# Reshaping a minibinder against a DUF7352 protein

The binder covers a stretch of beta strands on its target, a DUF7352 domain-containing protein from Deinococcus. This surface offers aromatic rings, prolines and exposed backbone, with positive charge from a lysine and from arginines in the flanking loops.

Target sequence: MTRDIIFKYPLQHGPDGTVLTLPHGAQPVHAGLQRTGPQLWIRHVDSRQGPTDVRTFRIVATGEVFPVDAGHIATYFSGDLVWHVIELTRPKAPARPSSGWLS

Starting minibinder, 94 residues: MEKLLEEFIFEGKKFKIEIKIFEFESGVYQLELYVYDKNGEIIDNGAVMSPNLEKILKIAETYKSVASEITDEDEEELSKKIYELQIEAQKFLQ

A model of the two together, with the target as the first chain:
Amino acid sequence: MTRDIIFKYPLQHGPDGTVLTLPHGAQPVHAGLQRTGPQLWIRHVDSRQGPTDVRTFRIVATGEVFPVDAGHIATYFSGDLVWHVIELTRPKAPARPSSGWLS
Amino acid sequence: MEKLLEEFIFEGKKFKIEIKIFEFESGVYQLELYVYDKNGEIIDNGAVMSPNLEKILKIAETYKSVASEITDEDEEELSKKIYELQIEAQKFLQ
Repeated sequence: MTRDIIFKYPLQHGPDGTVLTLPHGAQPVHAGLQRTGPQLWIRHVDSRQGPTDVRTFRIVATGEVFPVDAGHIATYFSGDLVWHVIELTRPKAPARPSSGWLS
Repeated sequence: MEKLLEEFIFEGKKFKIEIKIFEFESGVYQLELYVYDKNGEIIDNGAVMSPNLEKILKIAETYKSVASEITDEDEEELSKKIYELQIEAQKFLQ
């Protein structure tokens, strides 16, 4: 637990989204439009020694369909347009069955 | 603990750009970029991570090349070039 830091990451439109390798436990805290374009702010929690995750963020319009289990991060405006940043569900590693006690 | 592998500093009249490469105990590498104004205040930052050191080093070379050229530009032009640089890095790592 030596430090936390917030880094800023540019976001791109499109179905492939923005794919980032982040330290485990990183917390998206805000998204919004700057003059350069849409940005995502992510708090890196003191986990520089630990594992990382590959995480995917997508910008969608109001009314655009997206995967059912995606998480909402933020909503921002660009004039009359309204954009939403969502996080796509990460693939899960196979878990050891909790019922493995049968023998 | 992370280990600082390399640090590069580009200092101009208006801005200072700092580029750092860390190795984490997990074998993952993180490239960090910071922009400071003349008062030492951080005005921009960014990071990319990968287990692939070769890719991180290639991105760092691009960052260093751009940083050497932009340290005296106005803040808006600097921000735009940093934004584009970070997008290219993200795509390269995909």

All structures and binding outcomes here come from computer prediction, and none is measured. Each step changes the template, meaning the best design so far. Changed residues always belong to the binder, and target residues are marked as such.

## Step 1: M1->F/A47->G/M49->A/E76->M

Problem: M1 grazes target Q49, A47 rests on target F7, M49 covers target T21, L22 and P23, and E76 pairs with target R35. Is M1->F/A47->G/M49->A/E76->M predicted to weaken the interaction?

Solution: Yes, greatly. F1 reaches target R3 and M76 lies against target R35, but G47 and A49 hardly touch anything. The binder shifts, and its E2 loses a salt bridge to target R48. Lost packing and charge pairing probably both contribute.

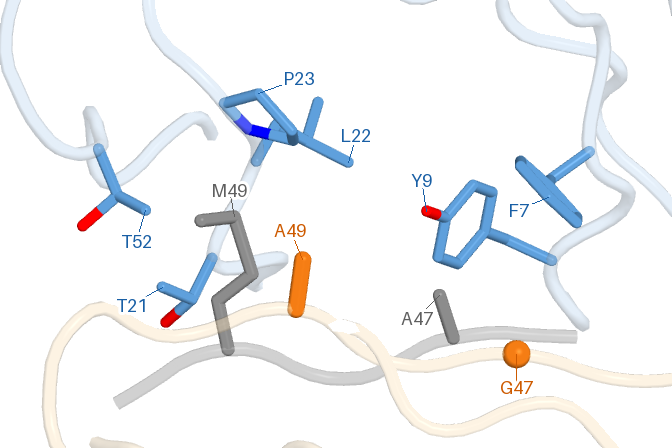
M49->A and A47->G near target F7, Y9, T21 and P23, with old side chains gray, new ones orange and target residues blue. The close-ups each come from a single predicted structure, whose polar contacts are dashed; a bond that most other predictions lack is treated as absent in the text.

## Step 2: Q30->M

Problem: Q30, on strand 3, skims target F7, H44 and R48. Q30->M would impair recognition of the target. True?

Solution: Not true; predicted recognition stays steady, and the template stands. M30 settles against target F7 and H44, while binder Y34 leaves target I5, perhaps an even trade.

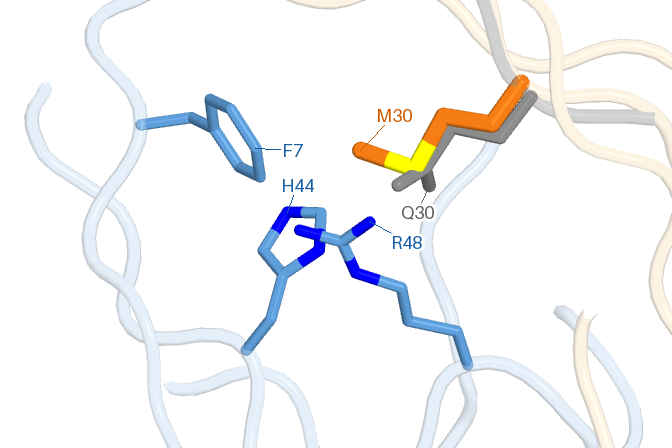
Q30->M beside target F7, H44 and R48.

## Step 3: S79->E

Problem: S79, on helix 2, brushes target T36. Is the S79->E variant a stronger binder than the template, or a weaker one?

Solution: Neither; it is predicted to bind equivalently and is not kept. E79 forms a salt bridge with target R35, which may add little because binder E76 already supplies one.

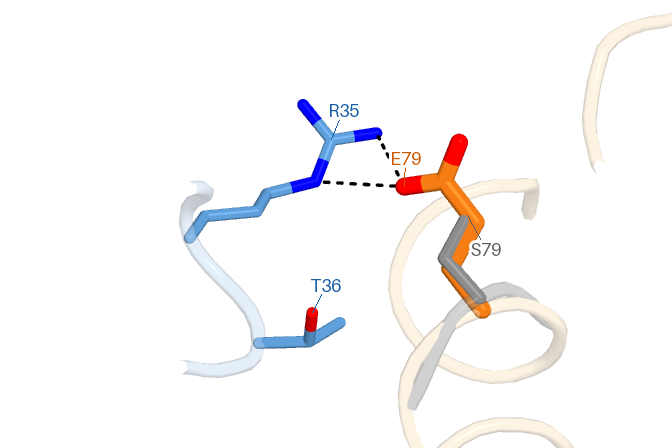
S79->E beside target R35 and T36.

## Step 4: A47->W

Problem: Loop residue A47 sets its methyl group against target F7. How would you describe the impact of A47->W on binding?

Solution: Strongly negative, by prediction. The binder no longer finds a reliable placement. Tryptophan's double ring is probably too bulky for this space.

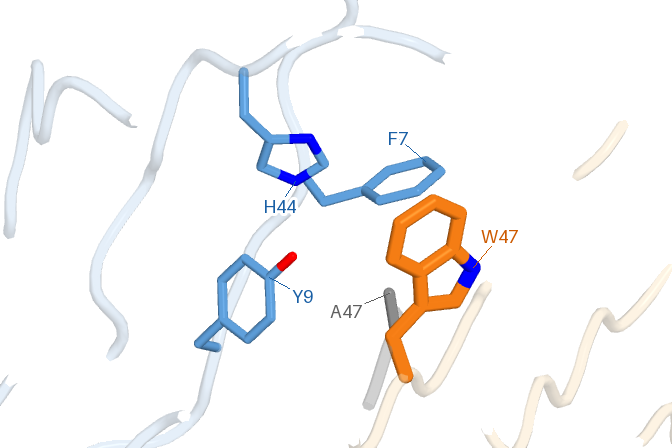
A47->W among target F7, Y9 and H44.

## Step 5: E32->W

Problem: E32, on strand 3, touches target F7 and forms a salt bridge with target R48. Is E32->W better, worse or the same for binding?

Solution: Far worse in the prediction, with no trustworthy bound arrangement. Tryptophan removes the negative charge and adds bulk, which may crowd target F7.

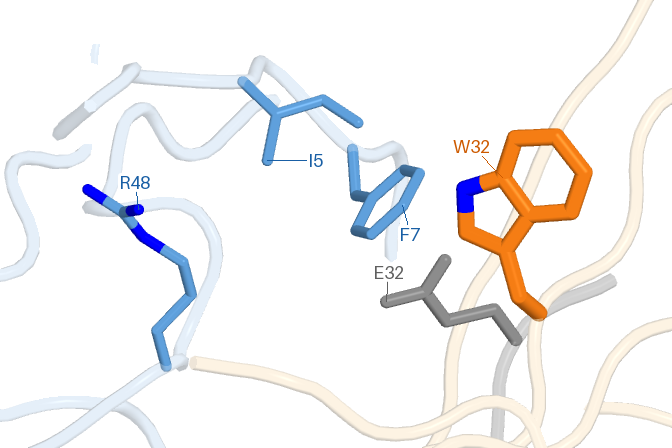
E32->W near target I5, F7 and R48.

## Step 6: E25->Q/D44->N/K80->R/Q86->Y

Problem: In the loops, E25 skims target R48 and Q49, and D44 pairs with target K8. On helix 2, K80 grazes target T36 and Q86 leans on target P10. Does E25->Q/D44->N/K80->R/Q86->Y compromise recognition?

Solution: Yes, predicted recognition is severely compromised, and the binder's position becomes uncertain. Neutralizing D44 or crowding target P10 could be responsible, but this step cannot separate the changes.

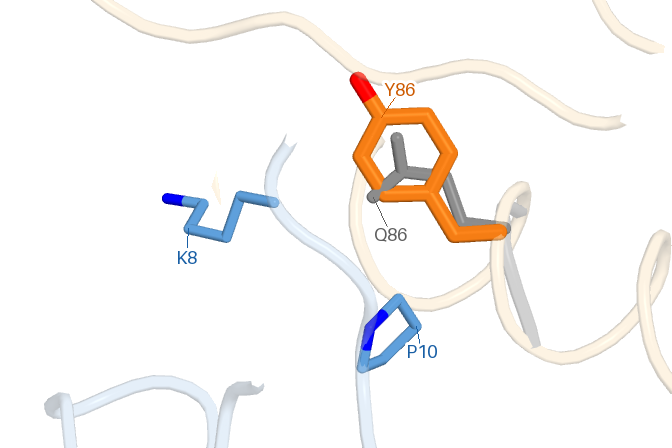
Q86->Y near target K8 and P10, with the variant laid onto the template's pose.

## Step 7: E2->M/F24->Y/E76->Q/S79->A

Problem: Loop residue E2 pairs with target R3 and R48, and F24 on strand 2 also touches that R48. E76 pairs with target R35, and S79 brushes target T36. Does E2->M/F24->Y/E76->Q/S79->A weaken the interaction?

Solution: Yes, it weakens the modelled interaction. M2 and Y24 touch target R48, Q76 touches target R35, and A79 stays peripheral. Binder Y34 and N45 also lose contacts. Giving up salt bridges to the arginines is a plausible cause.

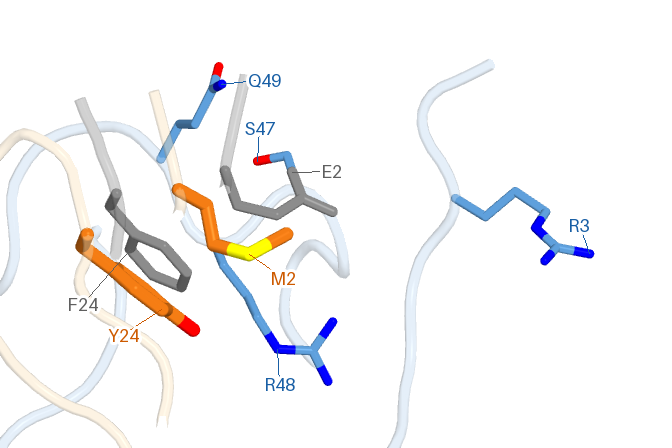
E2->M and F24->Y near target R3, R48 and Q49.

## Step 8: A47->L

Problem: A47 sits against target F7. A47->L would impair recognition of the target. True?

Solution: True, predicted recognition is impaired. L47 reaches both F7 and Y9 of the target, but binder E32 loses its contact with that F7. Leucine may overfill the space, though less badly than tryptophan.

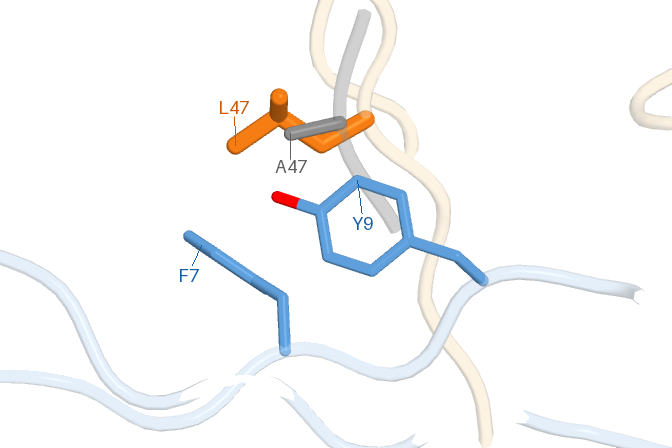
A47->L beside target F7 and Y9.

## Step 9: N45->I

Problem: Loop residue N45 hydrogen-bonds to the backbone of target I6 and K8 and touches target F7. Does N45->I make a stronger binder or a weaker one?

Solution: Neither; computed binding is equivalent, and the template stands. I45 keeps the contact with target F7 but loses the hydrogen bonds. Binder E32 also loses its salt bridge, and binder Y34 leaves target F7. The contacts do not explain why these losses cost so little.

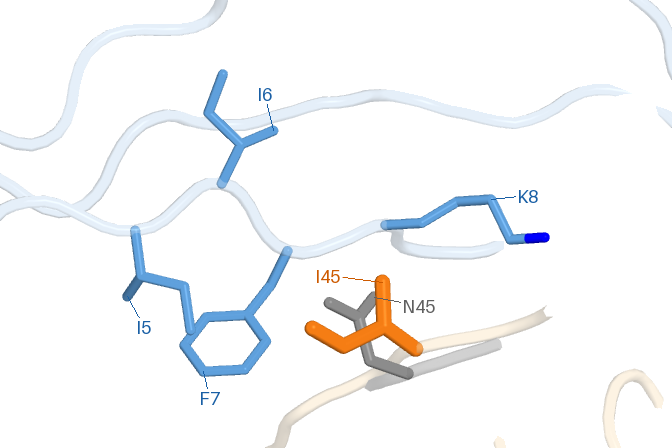
N45->I along target I5, I6, F7 and K8.

## Step 10: D44->Q

Problem: D44 forms a salt bridge from its loop to target K8. What impact would you expect from D44->Q?

Solution: A strongly negative one is predicted, with no dependable placement of the binder. Glutamine is neutral and longer than aspartate. Step 6 also removes this charge and fares similarly, suggesting that the salt bridge is an anchor.

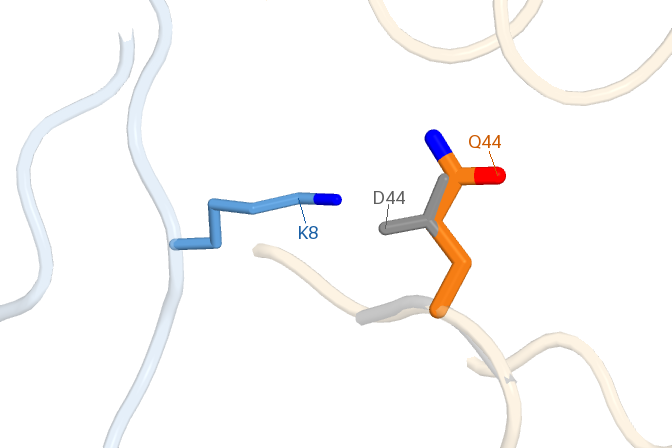
D44->Q beside target K8, with the variant laid onto the template's pose.

## Step 11: V28->N

Problem: V28, on strand 3, lies against target T52. Is the V28->N variant better, worse or the same as the template?

Solution: Better in predicted binding, so N28 enters the template. It still lies against target T52, and the contacts offer no clear explanation. A polar amide may suit the threonine's hydroxyl better than valine does.

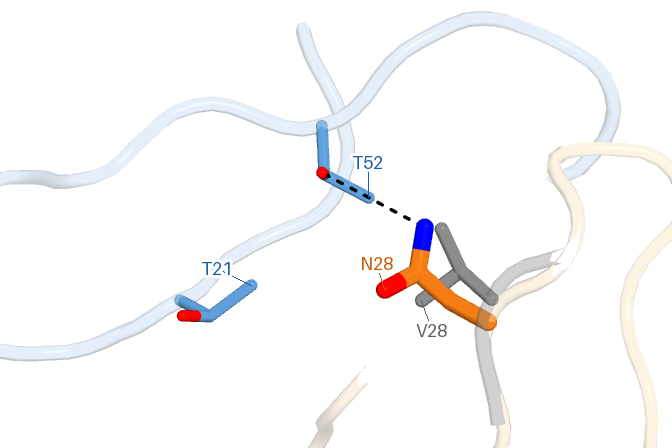
V28->N near target T21 and T52.

## Step 12: M1->Y/E2->W/Q30->K/N45->I

Problem: Binder M1 grazes target M1 and Q49, E2 pairs with target R48, and Q30 skims target F7 and H44. N45 contacts target I6, F7 and K8. Does M1->Y/E2->W/Q30->K/N45->I compromise recognition?

Solution: Yes, modelled recognition suffers badly, and no reliable complex emerges. N45->I alone is neutral on the earlier template, so suspicion falls on the other changes or the combination. Removing an acid and adding a lysine may suit this positive surface poorly.

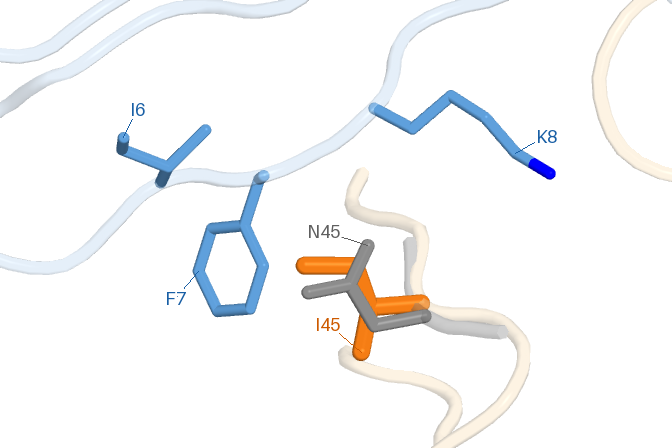
N45->I beside target I6, F7 and K8.

## Step 13: Y83->L

Problem: Y83, on helix 2, nestles among target P10, T36, G37 and Q39 and hydrogen-bonds to the backbone of target L11 and P38. Does Y83->L weaken the interaction?

Solution: Yes, the predicted interaction weakens, although the backbone of binder M1 gains a hydrogen bond to target Q49. L83 touches only target P10 and T36. The site probably needs tyrosine's ring, its hydroxyl or both.

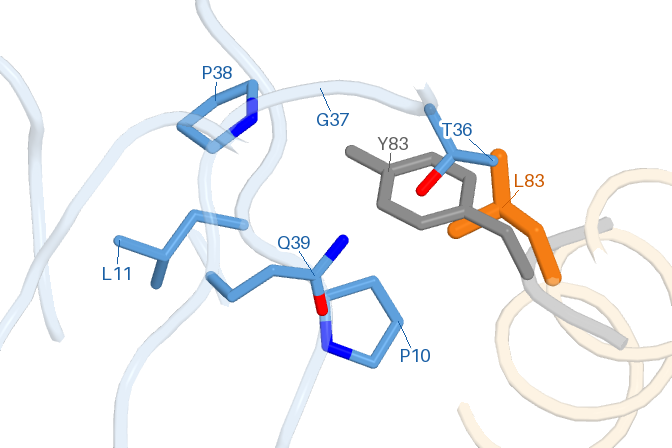
Y83->L among target P10, L11 and T36 through Q39.

## Step 14: F24->L

Problem: In this template, F24 on strand 2 only grazes target R48. F24->L would impair recognition. True?

Solution: Not true; computed recognition holds steady, and the change is set aside. L24 presses against target R48, as do binder E2 and F22. Extra packing around this flexible side chain seems to add little by itself.

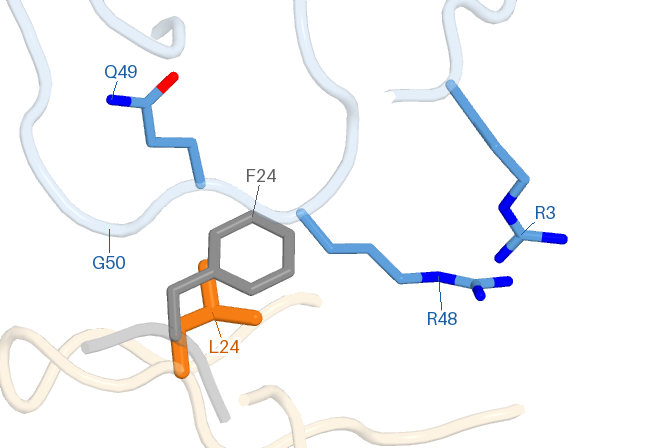
F24->L near target R3, R48, Q49 and G50.

## Step 15: F24->L/E32->D/E76->D/Y83->K

Problem: F24 and E76 lightly touch target R48 and R35, respectively. E32 rests on target F7, and Y83 lies between target P10 and T36 through Q39. Is F24->L/E32->D/E76->D/Y83->K a stronger binder or a weaker one?

Solution: A much weaker one is predicted, with no settled position. Replacing tyrosine with a positive charge near target K8 is a likely cause, though the shortened acids may contribute.

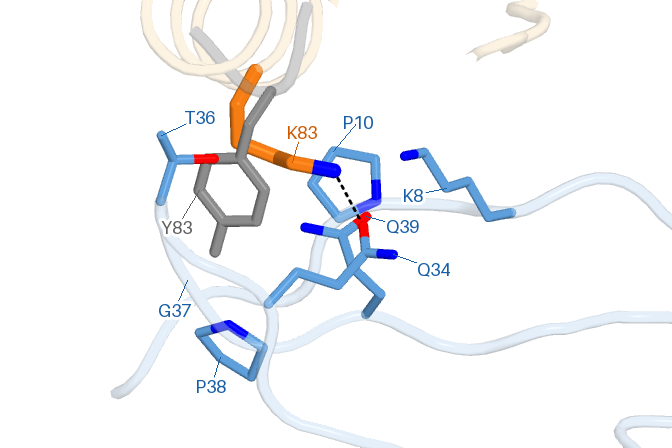
Y83->K among target K8, P10 and T36 through Q39.

## Step 16: F24->L/M49->I/D74->P/K80->Q

Problem: F24 grazes target R48, and M49 on strand 4 covers target T21, P23 and T52. Loop residue D74 has no lasting target contact, and K80 brushes target T36. How would you describe the impact of F24->L/M49->I/D74->P/K80->Q?

Solution: Positive, by prediction, and all four changes enter the template. I49 rests on target T21 and P23, while P74 and Q80 gain no contacts. Binder L24, E2 and F22 close around target R48, although binder K20 brings a like charge nearby. Isoleucine may favor the strand and proline may stiffen the loop, but no single change can take the credit.

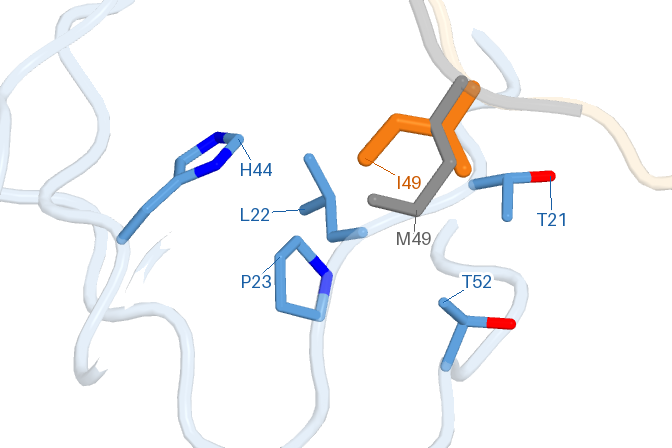
M49->I near target T21, P23 and T52.

## Step 17: E2->T

Problem: E2 now lies against target R48 without a salt bridge. Is E2->T better, worse or the same for binding?

Solution: The same, as modelled, so E2 stays. T2 keeps the packing and hydrogen-bonds to the backbone of target R48, which may offset the lost charge.

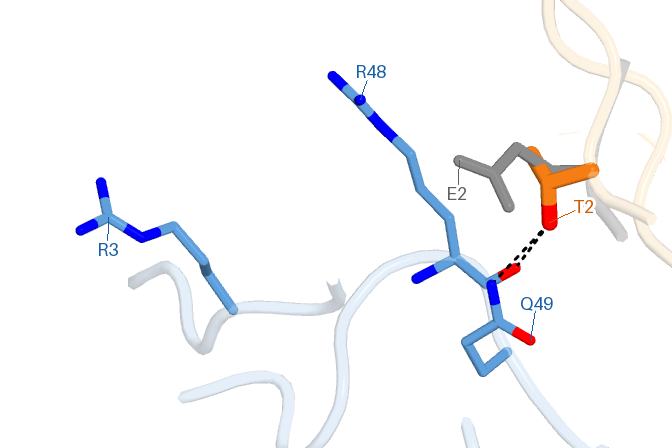
E2->T near target R3, R48 and Q49.

## Step 18: A47->P

Problem: A47 still rests on target F7. Does A47->P compromise recognition of the target?

Solution: No, predicted recognition improves, and P47 enters the template. It touches target F7 and Y9. Binder D44 gains a backbone-to-backbone hydrogen bond with target K8, and binder E2 bonds to target R48 and Q49. Binder K20 is no longer close to target R48, while binder S26 and E32 each lose a contact.

Leucine also reaches target Y9 yet fares worse, so that contact is unlikely to be the whole reason. Proline's compact ring probably fits without crowding and holds the loop in shape for backbone pairing.

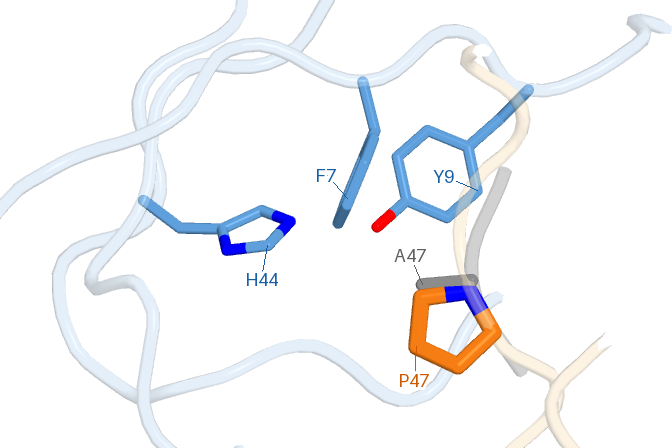
A47->P among target F7, Y9 and H44.

## Step 19: Y83->M

Problem: Y83 contacts target P10 and T36 through Q39, hydrogen-bonding to the backbone of target P38. Does Y83->M weaken the interaction?

Solution: Yes, it weakens the computed interaction. M83 touches target K8, P10, T36 and Q39 but makes no hydrogen bond. Binder P47 leaves target Y9, and binder Q94 loses its bond to target Q12. As with leucine, nonpolar contact alone seems unable to replace tyrosine.

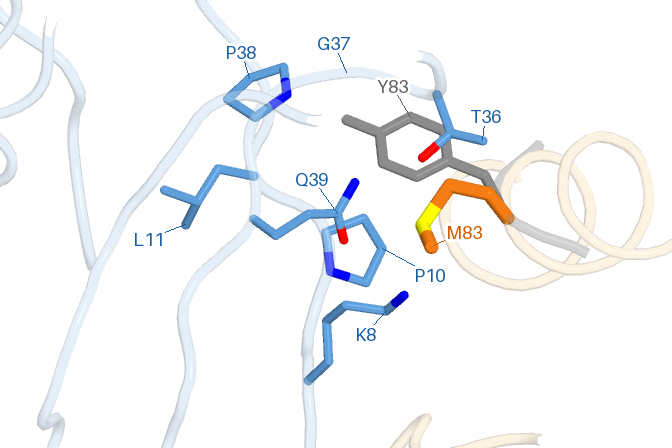
Y83->M among target K8, P10 and T36 through Q39.

## The resulting design

The best design comes from step 18 and carries F24->L/V28->N/A47->P/M49->I/D74->P/K80->Q. It is predicted to bind far better than the start, with a confidently modelled interface.

Final sequence: MEKLLEEFIFEGKKFKIEIKIFELESGNYQLELYVYDKNGEIIDNGPVISPNLEKILKIAETYKSVASEITDEPEEELSQKIYELQIEAQKFLQ

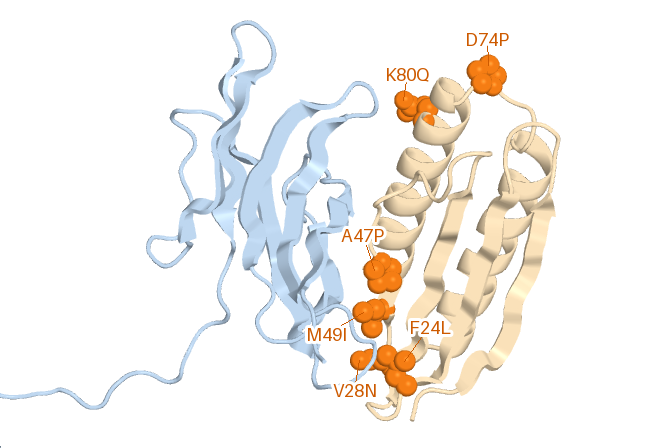
The final complex, with the target pale blue, the binder pale orange and side chains that differ from the start as orange spheres.

## What this target wants from a binder

The predictions favor a binder loop fitted closely along target F7, K8 and Y9. Aspartate at binder position 44 pairs with the lysine, the backbones of binder D44 and G46 bond to the strand, and a compact proline at 47 meets the aromatic rings. On helix 2, they favor tyrosine at 83, which combines broad packing with a bond to the target backbone. Binder Q86, I87 and Q90 join it around target P10.

Nearby, asparagine is favored at binder position 28, where it hydrogen-bonds to target T52 in the final model. Methionine or isoleucine at 49 covers target T21. Binder acids at 2, 32 and 76 complement target R48 and R35, although threonine serves equally well at 2 and another acid at 79 adds nothing evident.

The predictions argue against large side chains at binder position 47, tryptophan at 32, removing the charge at 44, and trading the tyrosine at 83 for a nonaromatic side chain.